Nanobody variants against a Treponema single-stranded DNA-binding protein

A site built largely from beta strands poses a mixed chemical problem: backbone groups, hydrophobic side chains and charges of both signs lie close together, and a binder must compensate for the water it displaces from polar groups. Here that site belongs to a single-stranded DNA-binding protein from Treponema, and the binder is a nanobody. All structures and binding effects come from computer modelling, not measurement.

Target sequence: MNSITLHGKLVSDAQIFLVKTSAGEIPLVTFNAQDDGLPYQKSEPLIIEVHFLKAAASHIFDYLKKDKEIVVSGFLRQKKYETLENPNQERSKYYISAEYVTLCPKYTKMEEAK

Starting nanobody: QVQLVESGGGLVQPGGSLRLSCVASGFDAPGVVITAMGWFRQAPGKEREGLSLITMSINPTTSYSDSVKGRFTISRDNAKNTVYLQMNSLKPEDTAVYYCVATVFVEDPEFQYWGQGTQVTVSS

Predicted complex (target, then binder):
């Protein structure tokens, strides 16, 4: 059992899918989130996939554009895969199975009519 | 069971065209969705090469390797879980086995699936 909270921004626009279930269709929103770390640390940015499979996902999808600031709460999960180059070599990649995605307040430079 | 079937390979003369198709089946179970489909190739004695990818999302995006940009076009028919690769201006260097790949979301782990491959030969 784990819990993860990430404050970051979208690397690119989110993708949306409809997942069929016996009870109907549920939206799945996916995106890559970037966390640059703490300002005083010399660390590489964390880029991680986020999977948000909830009815609420459709309500926020239109706002999930590149550079949108968000907070993701959920669980760290691992997916495993093989490449054609190395069919017997199992590889792994982490992603966040999101329970909540919160849109952060927008900071916009004042645009002057000129 | 999840299955990818390529078709449309064969023998073609240099400068010719081929259209590959890949049909995905066995993805109609609840909680399963194809997220992306694409094409790879491998020629004898060479490294496997990624060619093109298209997302199967409602808002699709495409990508191409530099080696095929402008000559190859990926497209899809989401209603049929089908992806196509239109290959134009074919060269002998395009001779390879072409593989379809699909990325599939299955609740908690996401998996990649590969087709059996289809031979494309470009020769005089």
């Amino acid at each position: 059992m784990n819990s993860i909270t990430l404050h970051g921004k979208l690397v690119s626009d989110a993708q949306i899918f409809l997942v069929k279930t016996s009870a109907g269709e549920i939206p799945l929103v996916t995106f890559n989130a970037q966390d640059d770390g703490l300002p005083y640390q010399k660390s590489e940015p964390l880029i991680i996939e986020v999977h948000f499979l909830k009815a609420a996902a459709s309500h926020i999808f239109d706002y999930l554009k590149k550079d949108k600031e968000i907070v993701v709460s959920g669980f760290l999960r691992q997916k495993k895969y093989e490449t054609l180059e190395n069919p017997n070599q199992e590889r792994s990649k982490y992603y966040i199975s999101a329970e909540y995605v919160t849109l952060c307040p927008k900071y916009t430079k004042m645009e002057e009519a000129k | 069971q999840v299955q990818l079937v390529e078709s449309g390979g064969g023998l073609v003369q240099p400068g010719g065209s081929l259209r590959l198709s890949c049909v995905a089946s066995g993805f109609d179970a609840p909680g399963v969705v194809i997220t992306a489909m694409g094409w790879f190739r491998q020629a004898p004695g060479k490294e496997r090469e990624g060619l093109s990818l298209i997302t199967m999302s409602i808002n699709p995006t495409t990508s191409y390797s530099d080696s095929v940009k402008g000559r190859f076009t990926i497209s899809r028919d989401n209603a049929k879980n089908t992806v196509y690769l239109q290959m134009n201006s074919l060269k002998p260097e395009d001779t390879a086995v072409y593989y379809c790949v699909a990325t599939v979301f299955v609740e908690d782990p996401e998996f990649q699936y590969w087709g059996q491959g289809t031979q494309v030969t470009v020769s005089s």

Numbering is sequential along each chain, not by an antibody scheme. Each trial edits the best design so far, in its binding loops CDR1, CDR2 or CDR3, and edits carry forward only where stated.

What does Val32Leu + Glu110Asp do, when Val32 in CDR1 grazes target Val19 and Glu110 in CDR3 forms a salt bridge with target Lys79, near the like-charged Glu49? The pair is predicted to be neutral. Leu32 has no steady partner, while Asp110 keeps the bridge, suggesting that a shorter acid can serve.

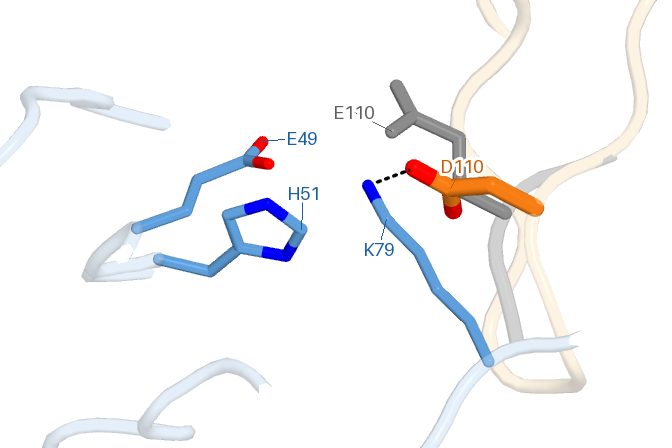
Glu110Asp, with the old side chain gray, the new one orange, and target Glu49, His51 and Lys79 blue. These views use one predicted model apiece and draw its polar contacts as dashes; the text goes by what most predictions agree on, which may be fewer bonds.

In CDR1, Pro30 brushes target Lys20 and Thr21, and Thr35 rests against target Phe17; how does Pro30Ala + Thr35Asn fare? Predicted affinity is about the same. The pose shifts, losing hydrogen bonds to target Lys20 and Gln15, but new contacts from binder Phe105 may compensate.

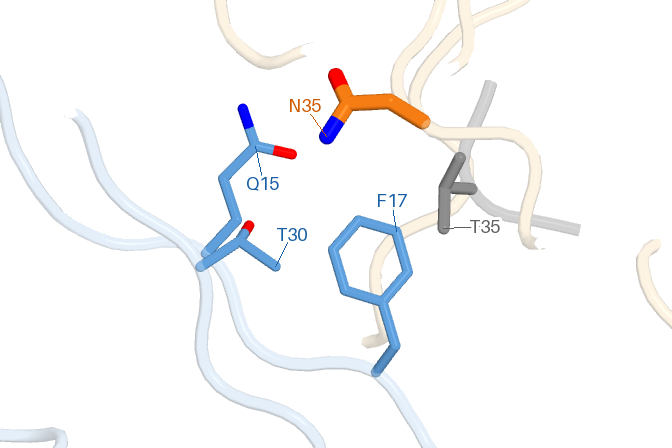
Thr35Asn with target Gln15, Phe17 and Thr30.

What about Thr35Val + Asn59Ser, which alters that same threonine and a CDR2 asparagine hydrogen-bonded to the backbone of target Ala14 and Ile16? This variant is predicted to bind worse. It cannot be placed reliably on the target, so contacts offer no explanation.

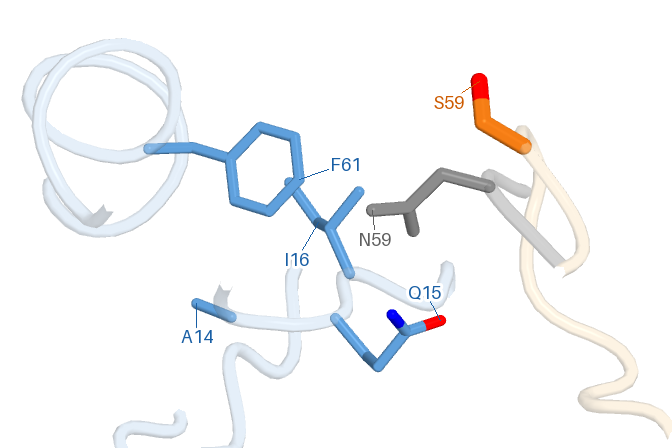
Asn59Ser with target Ala14, Gln15, Ile16 and Phe61.

Ile58 in CDR2 lies against target Ile16 and Leu18, and Phe105 in CDR3 against target Leu28 and Leu53; what follows from Ile58Met + Phe105Ser? The edits are predicted to be harmless. Met58 preserves both contacts and a backbone hydrogen bond to Ile16. Ser105 disengages, so the ring may have contributed little.

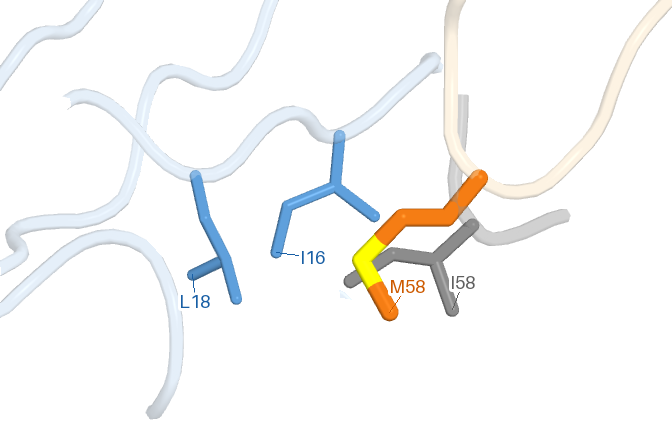
Ile58Met with target Ile16 and Leu18.

How does Phe105Leu + Gln112Asn compare, replacing that ring and a CDR3 glutamine that skims target Tyr81 and Glu82? Predicted affinity is higher, and both edits are kept. Leu105 meets target His51, Asn112 grazes Glu82, and the binder's framework residue Phe40 gains target Leu84 and Pro87. This rearranged packing may help, though neither edit is isolated.

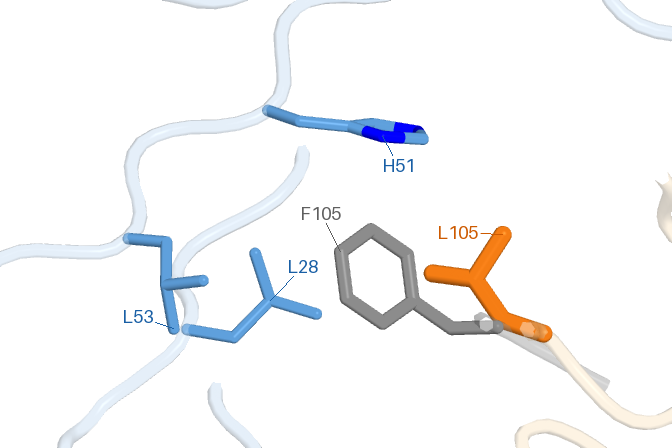
Phe105Leu with target Leu28, His51 and Leu53.

Ser57 in CDR2 sits against target Gln15 and Phe17; what does Ser57Thr do? It is predicted to impair binding severely. No reliable pose emerges, so crowding by the added methyl group is only a guess.

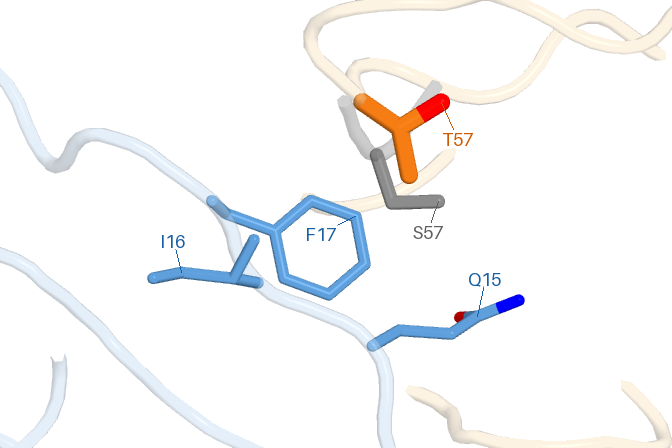
Ser57Thr with target Gln15, Ile16 and Phe17.

What comes of Ile34Leu + Asp108Glu, when Ile34 in CDR1 lightly touches target Phe17 and Asp108 in CDR3 currently just brushes target Lys79? Predicted affinity hardly changes. Leu34 stays peripheral, while Glu108 forms a salt bridge with target Arg77 and a hydrogen bond to Tyr95. Aspartate makes both in the starting design, so the acids may be interchangeable.

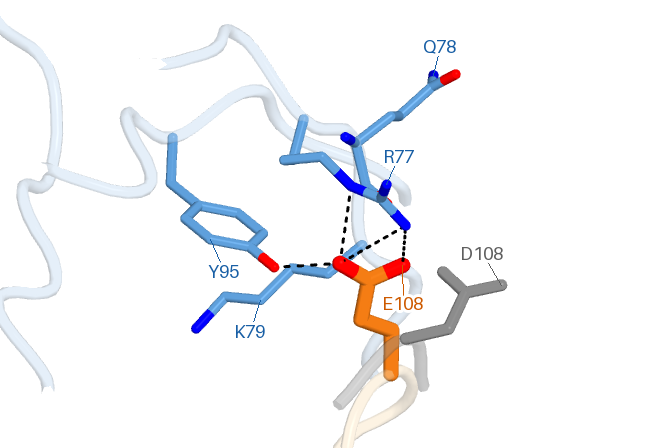
Asp108Glu with target Arg77, Gln78, Lys79 and Tyr95.

Pro109 in CDR3 has no lasting target contact; how does Pro109Thr fare? It is predicted to be beneficial and carries forward. Thr109 only grazes target Lys80, but binder Asp108 gains a backbone hydrogen bond to that lysine, and binder Glu110 and Asn112 engage target Tyr81 and Glu82, respectively. Removing proline's constraint probably lets the loop align with the target strand.

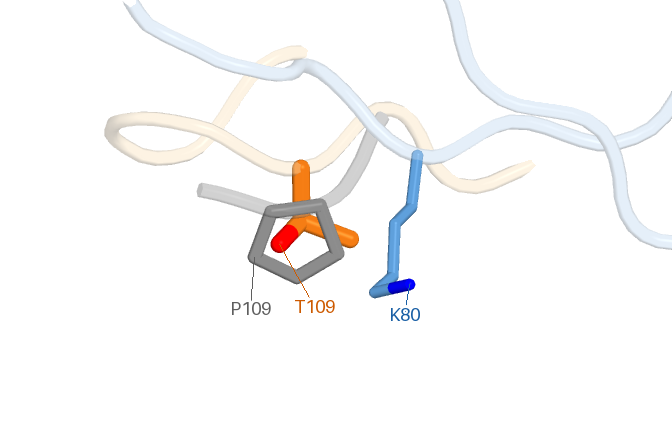
Pro109Thr with target Lys80.

What happens with Glu110Leu, given the glutamate's salt bridge to target Lys79 and contact with Tyr81? The design is predicted to bind worse. Leucine touches both residues and retains a backbone hydrogen bond to target Lys80, leaving the lost charge pair as the likely cause.

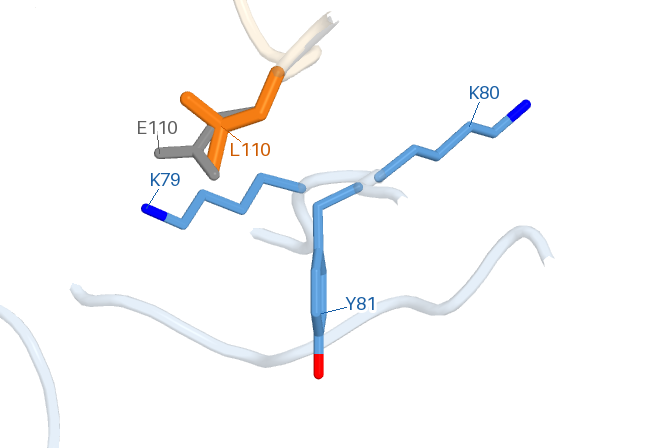
Glu110Leu with target Lys79, Lys80 and Tyr81.

Binder Ile58 still lies against target Ile16 and Leu18, while Leu105 now only skims target Leu28, His51 and Lys79; what does Ile58Trp + Leu105Ser bring? Predicted affinity is lower. Trp58 keeps the same partners and Ser105 has none. Either tryptophan's bulk or leucine's removal could be responsible.

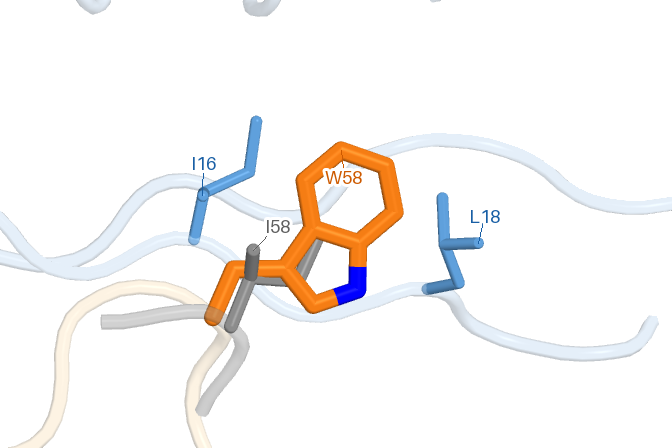
Ile58Trp with target Ile16 and Leu18.

How does Gly31Val + Asp108Thr turn out, when Gly31 in CDR1 shares a backbone hydrogen bond with target Lys20, and Asp108 bonds to target Arg77, Lys80 and Tyr95? The pair is predicted to be deleterious. Val31 trades its bond for contact with target Val19 and Thr21, and Thr108 retains only glancing contacts. Both losses may matter.

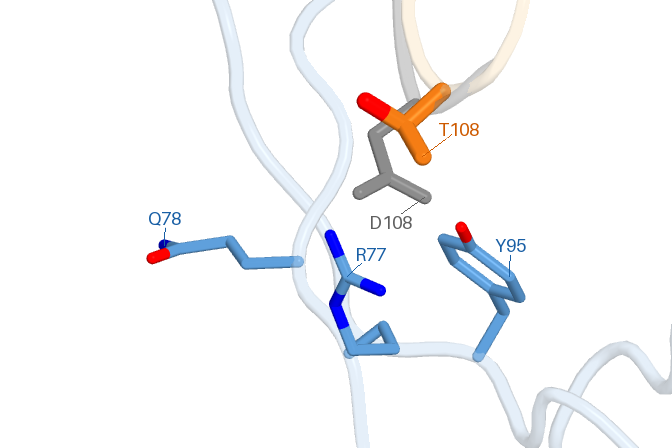
Asp108Thr with target Arg77, Gln78 and Tyr95.

Ala36 in CDR1 has no steady partner on the target; what does Ala36Arg do? It is predicted to improve binding and joins the best design so far. Arg36 reaches Leu84 in a target loop, so the gain plausibly comes from packing by its long side chain.

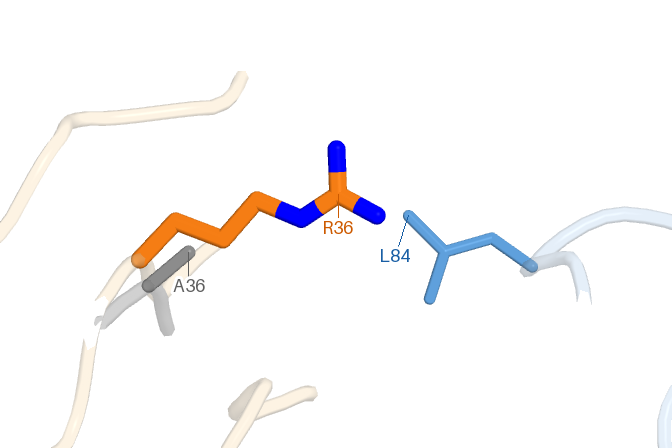
Ala36Arg with target Leu84.

What if Asp108Gln alone replaces the acid bonded to target Arg77, Lys80 and Tyr95? Predicted affinity is far lower. Gln108 still touches Tyr95, but the salt bridge and both hydrogen bonds vanish. Since glutamate is tolerated in an earlier trial, charge seems to matter more than length.

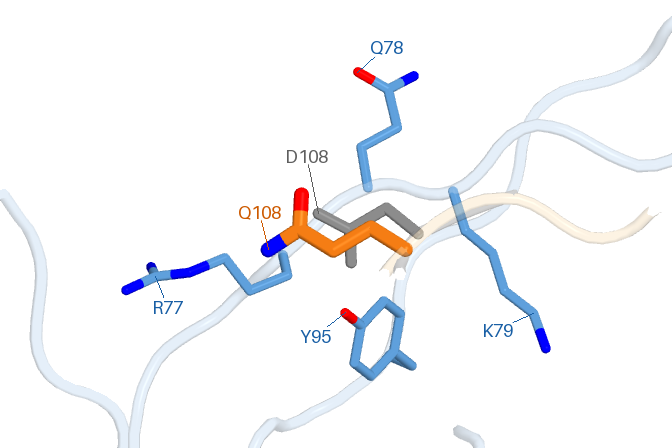
Asp108Gln with target Arg77, Gln78, Lys79 and Tyr95.

Val33 in CDR1 contacts target Phe17 and Val19, while Phe111 in CDR3 has no regular partner; what results from Val33Leu + Phe111Arg? The combination is predicted to be helpful and is retained. Leu33 keeps Phe17, Arg111 forms a salt bridge with target Glu82, and binder Asn112 adds hydrogen bonds to target Glu82 and Thr83. These polar links may explain the gain, but the edits are not tested separately.

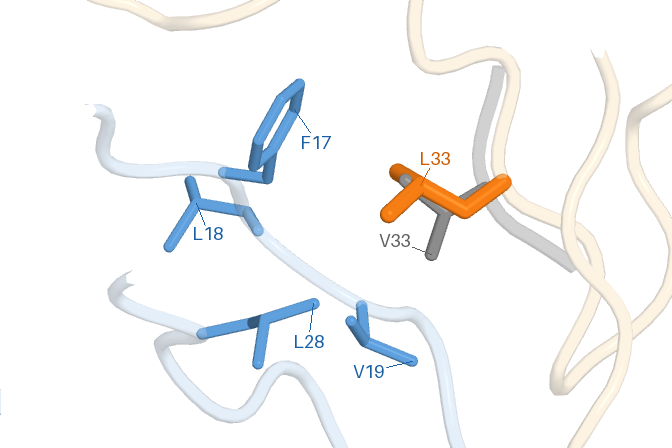
Val33Leu with target Phe17, Leu18, Val19 and Leu28.

What is the effect of Glu110Phe + Asn112Thr, with Glu110 bridging to target Lys79 and Asn112 engaging target Glu82, Thr83 and Leu84? The variant is predicted to bind far worse. Phe110 lies against target His51, Lys79 and Tyr81 without the salt bridge or the backbone bond to Lys80, and Thr112 loses asparagine's hydrogen bonds. Packing apparently cannot replace this polar network.

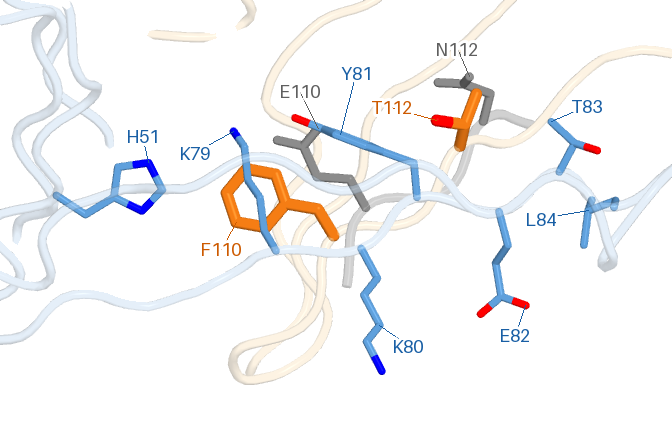
Glu110Phe + Asn112Thr with target His51, Lys79, Lys80, Tyr81, Glu82, Thr83 and Leu84.

Binder Arg111 pairs with target Glu82; how does Arg111His compare? It is predicted to be neutral, and arginine stays. His111 hydrogen-bonds to the same glutamate, suggesting that a polar partner suffices.

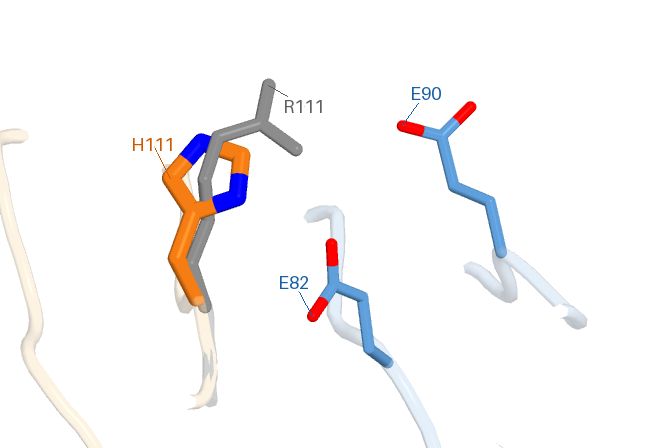
Arg111His with target Glu82 and Glu90.

What does Ile34Gly + Asp108Pro do, replacing a light contact with target Phe17 and the acid paired with target Arg77? It is predicted to be harmful. Gly34 remains marginal, while Pro108 has neither a charge nor a backbone NH and loses aspartate's bonds. That loss probably outweighs a new salt bridge between binder Asp28 and target Lys20.

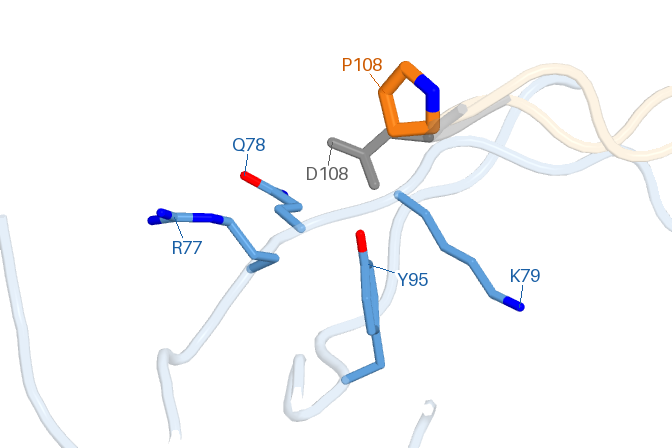
Asp108Pro with target Arg77, Gln78, Lys79 and Tyr95.

With Ser57 hydrogen-bonded to target Gln15 and Glu110 paired with target Lys79, where does Ser57Pro + Glu110Asp lead? Predicted affinity is much lower. Asp110 keeps the salt bridge, but binder positions 55, 57 and 59 all lose hydrogen bonds to Gln15. Proline is the likelier cause, as Asp110 is tolerated earlier, albeit in a different background.

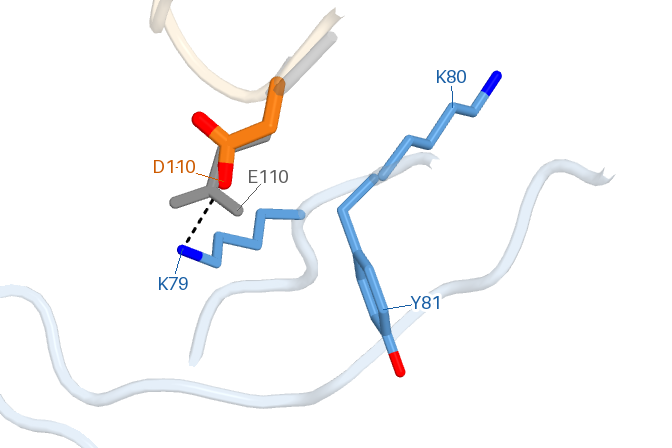
Glu110Asp with target Lys79, Lys80 and Tyr81.

Pro60 in CDR2 just brushes target Gln15; what does Pro60Tyr change? The variant is predicted to bind about as well. Tyr60 finds no steady partner, which suggests a position at the margin of the interface.

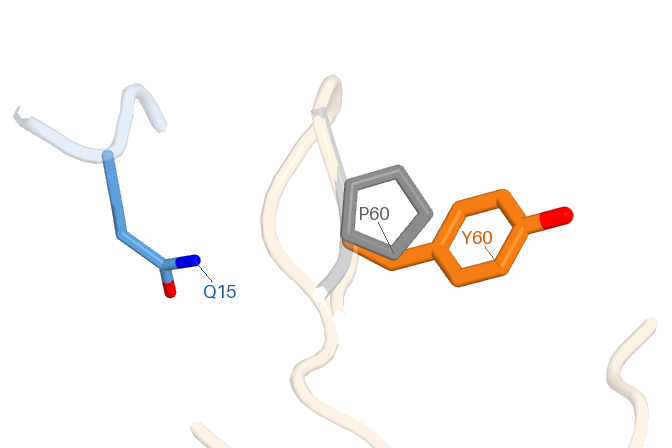
Pro60Tyr with target Gln15.

The best design overall carries Val33Leu + Ala36Arg + Phe105Leu + Pro109Thr + Phe111Arg + Gln112Asn. Its interface is modelled with confidence, and it is predicted to bind far better than the start.

Final nanobody: QVQLVESGGGLVQPGGSLRLSCVASGFDAPGVLITRMGWFRQAPGKEREGLSLITMSINPTTSYSDSVKGRFTISRDNAKNTVYLQMNSLKPEDTAVYYCVATVLVEDTERNYWGQGTQVTVSS

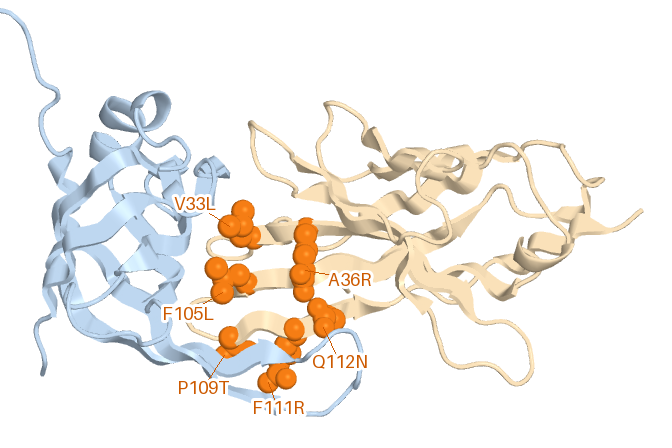
The final complex, with the target pale blue, the binder pale orange and side chains that differ from the start as orange spheres.

The predictions favor a binder that pairs with the target's strand backbones and complements nearby charges. In CDR3, that means acids at 108 and 110 for target Arg77 and Lys79, threonine over proline at 109, arginine or histidine at 111 for target Glu82, and asparagine at 112 for the adjoining backbone.

In CDR2, they favor serine at 57 beside target Gln15, isoleucine or methionine at 58 against target Ile16 and Leu18, and asparagine at 59. In CDR1, the favored design has Gly31 bonding to the target backbone, an aliphatic residue at 33 against target Phe17, and Arg36 joining binder Phe40, Leu53, Val101 and Trp114 around target Leu84. The predictions weigh against removing either CDR3 acid or placing threonine or proline at 57, although preferences drawn only from paired edits are less certain.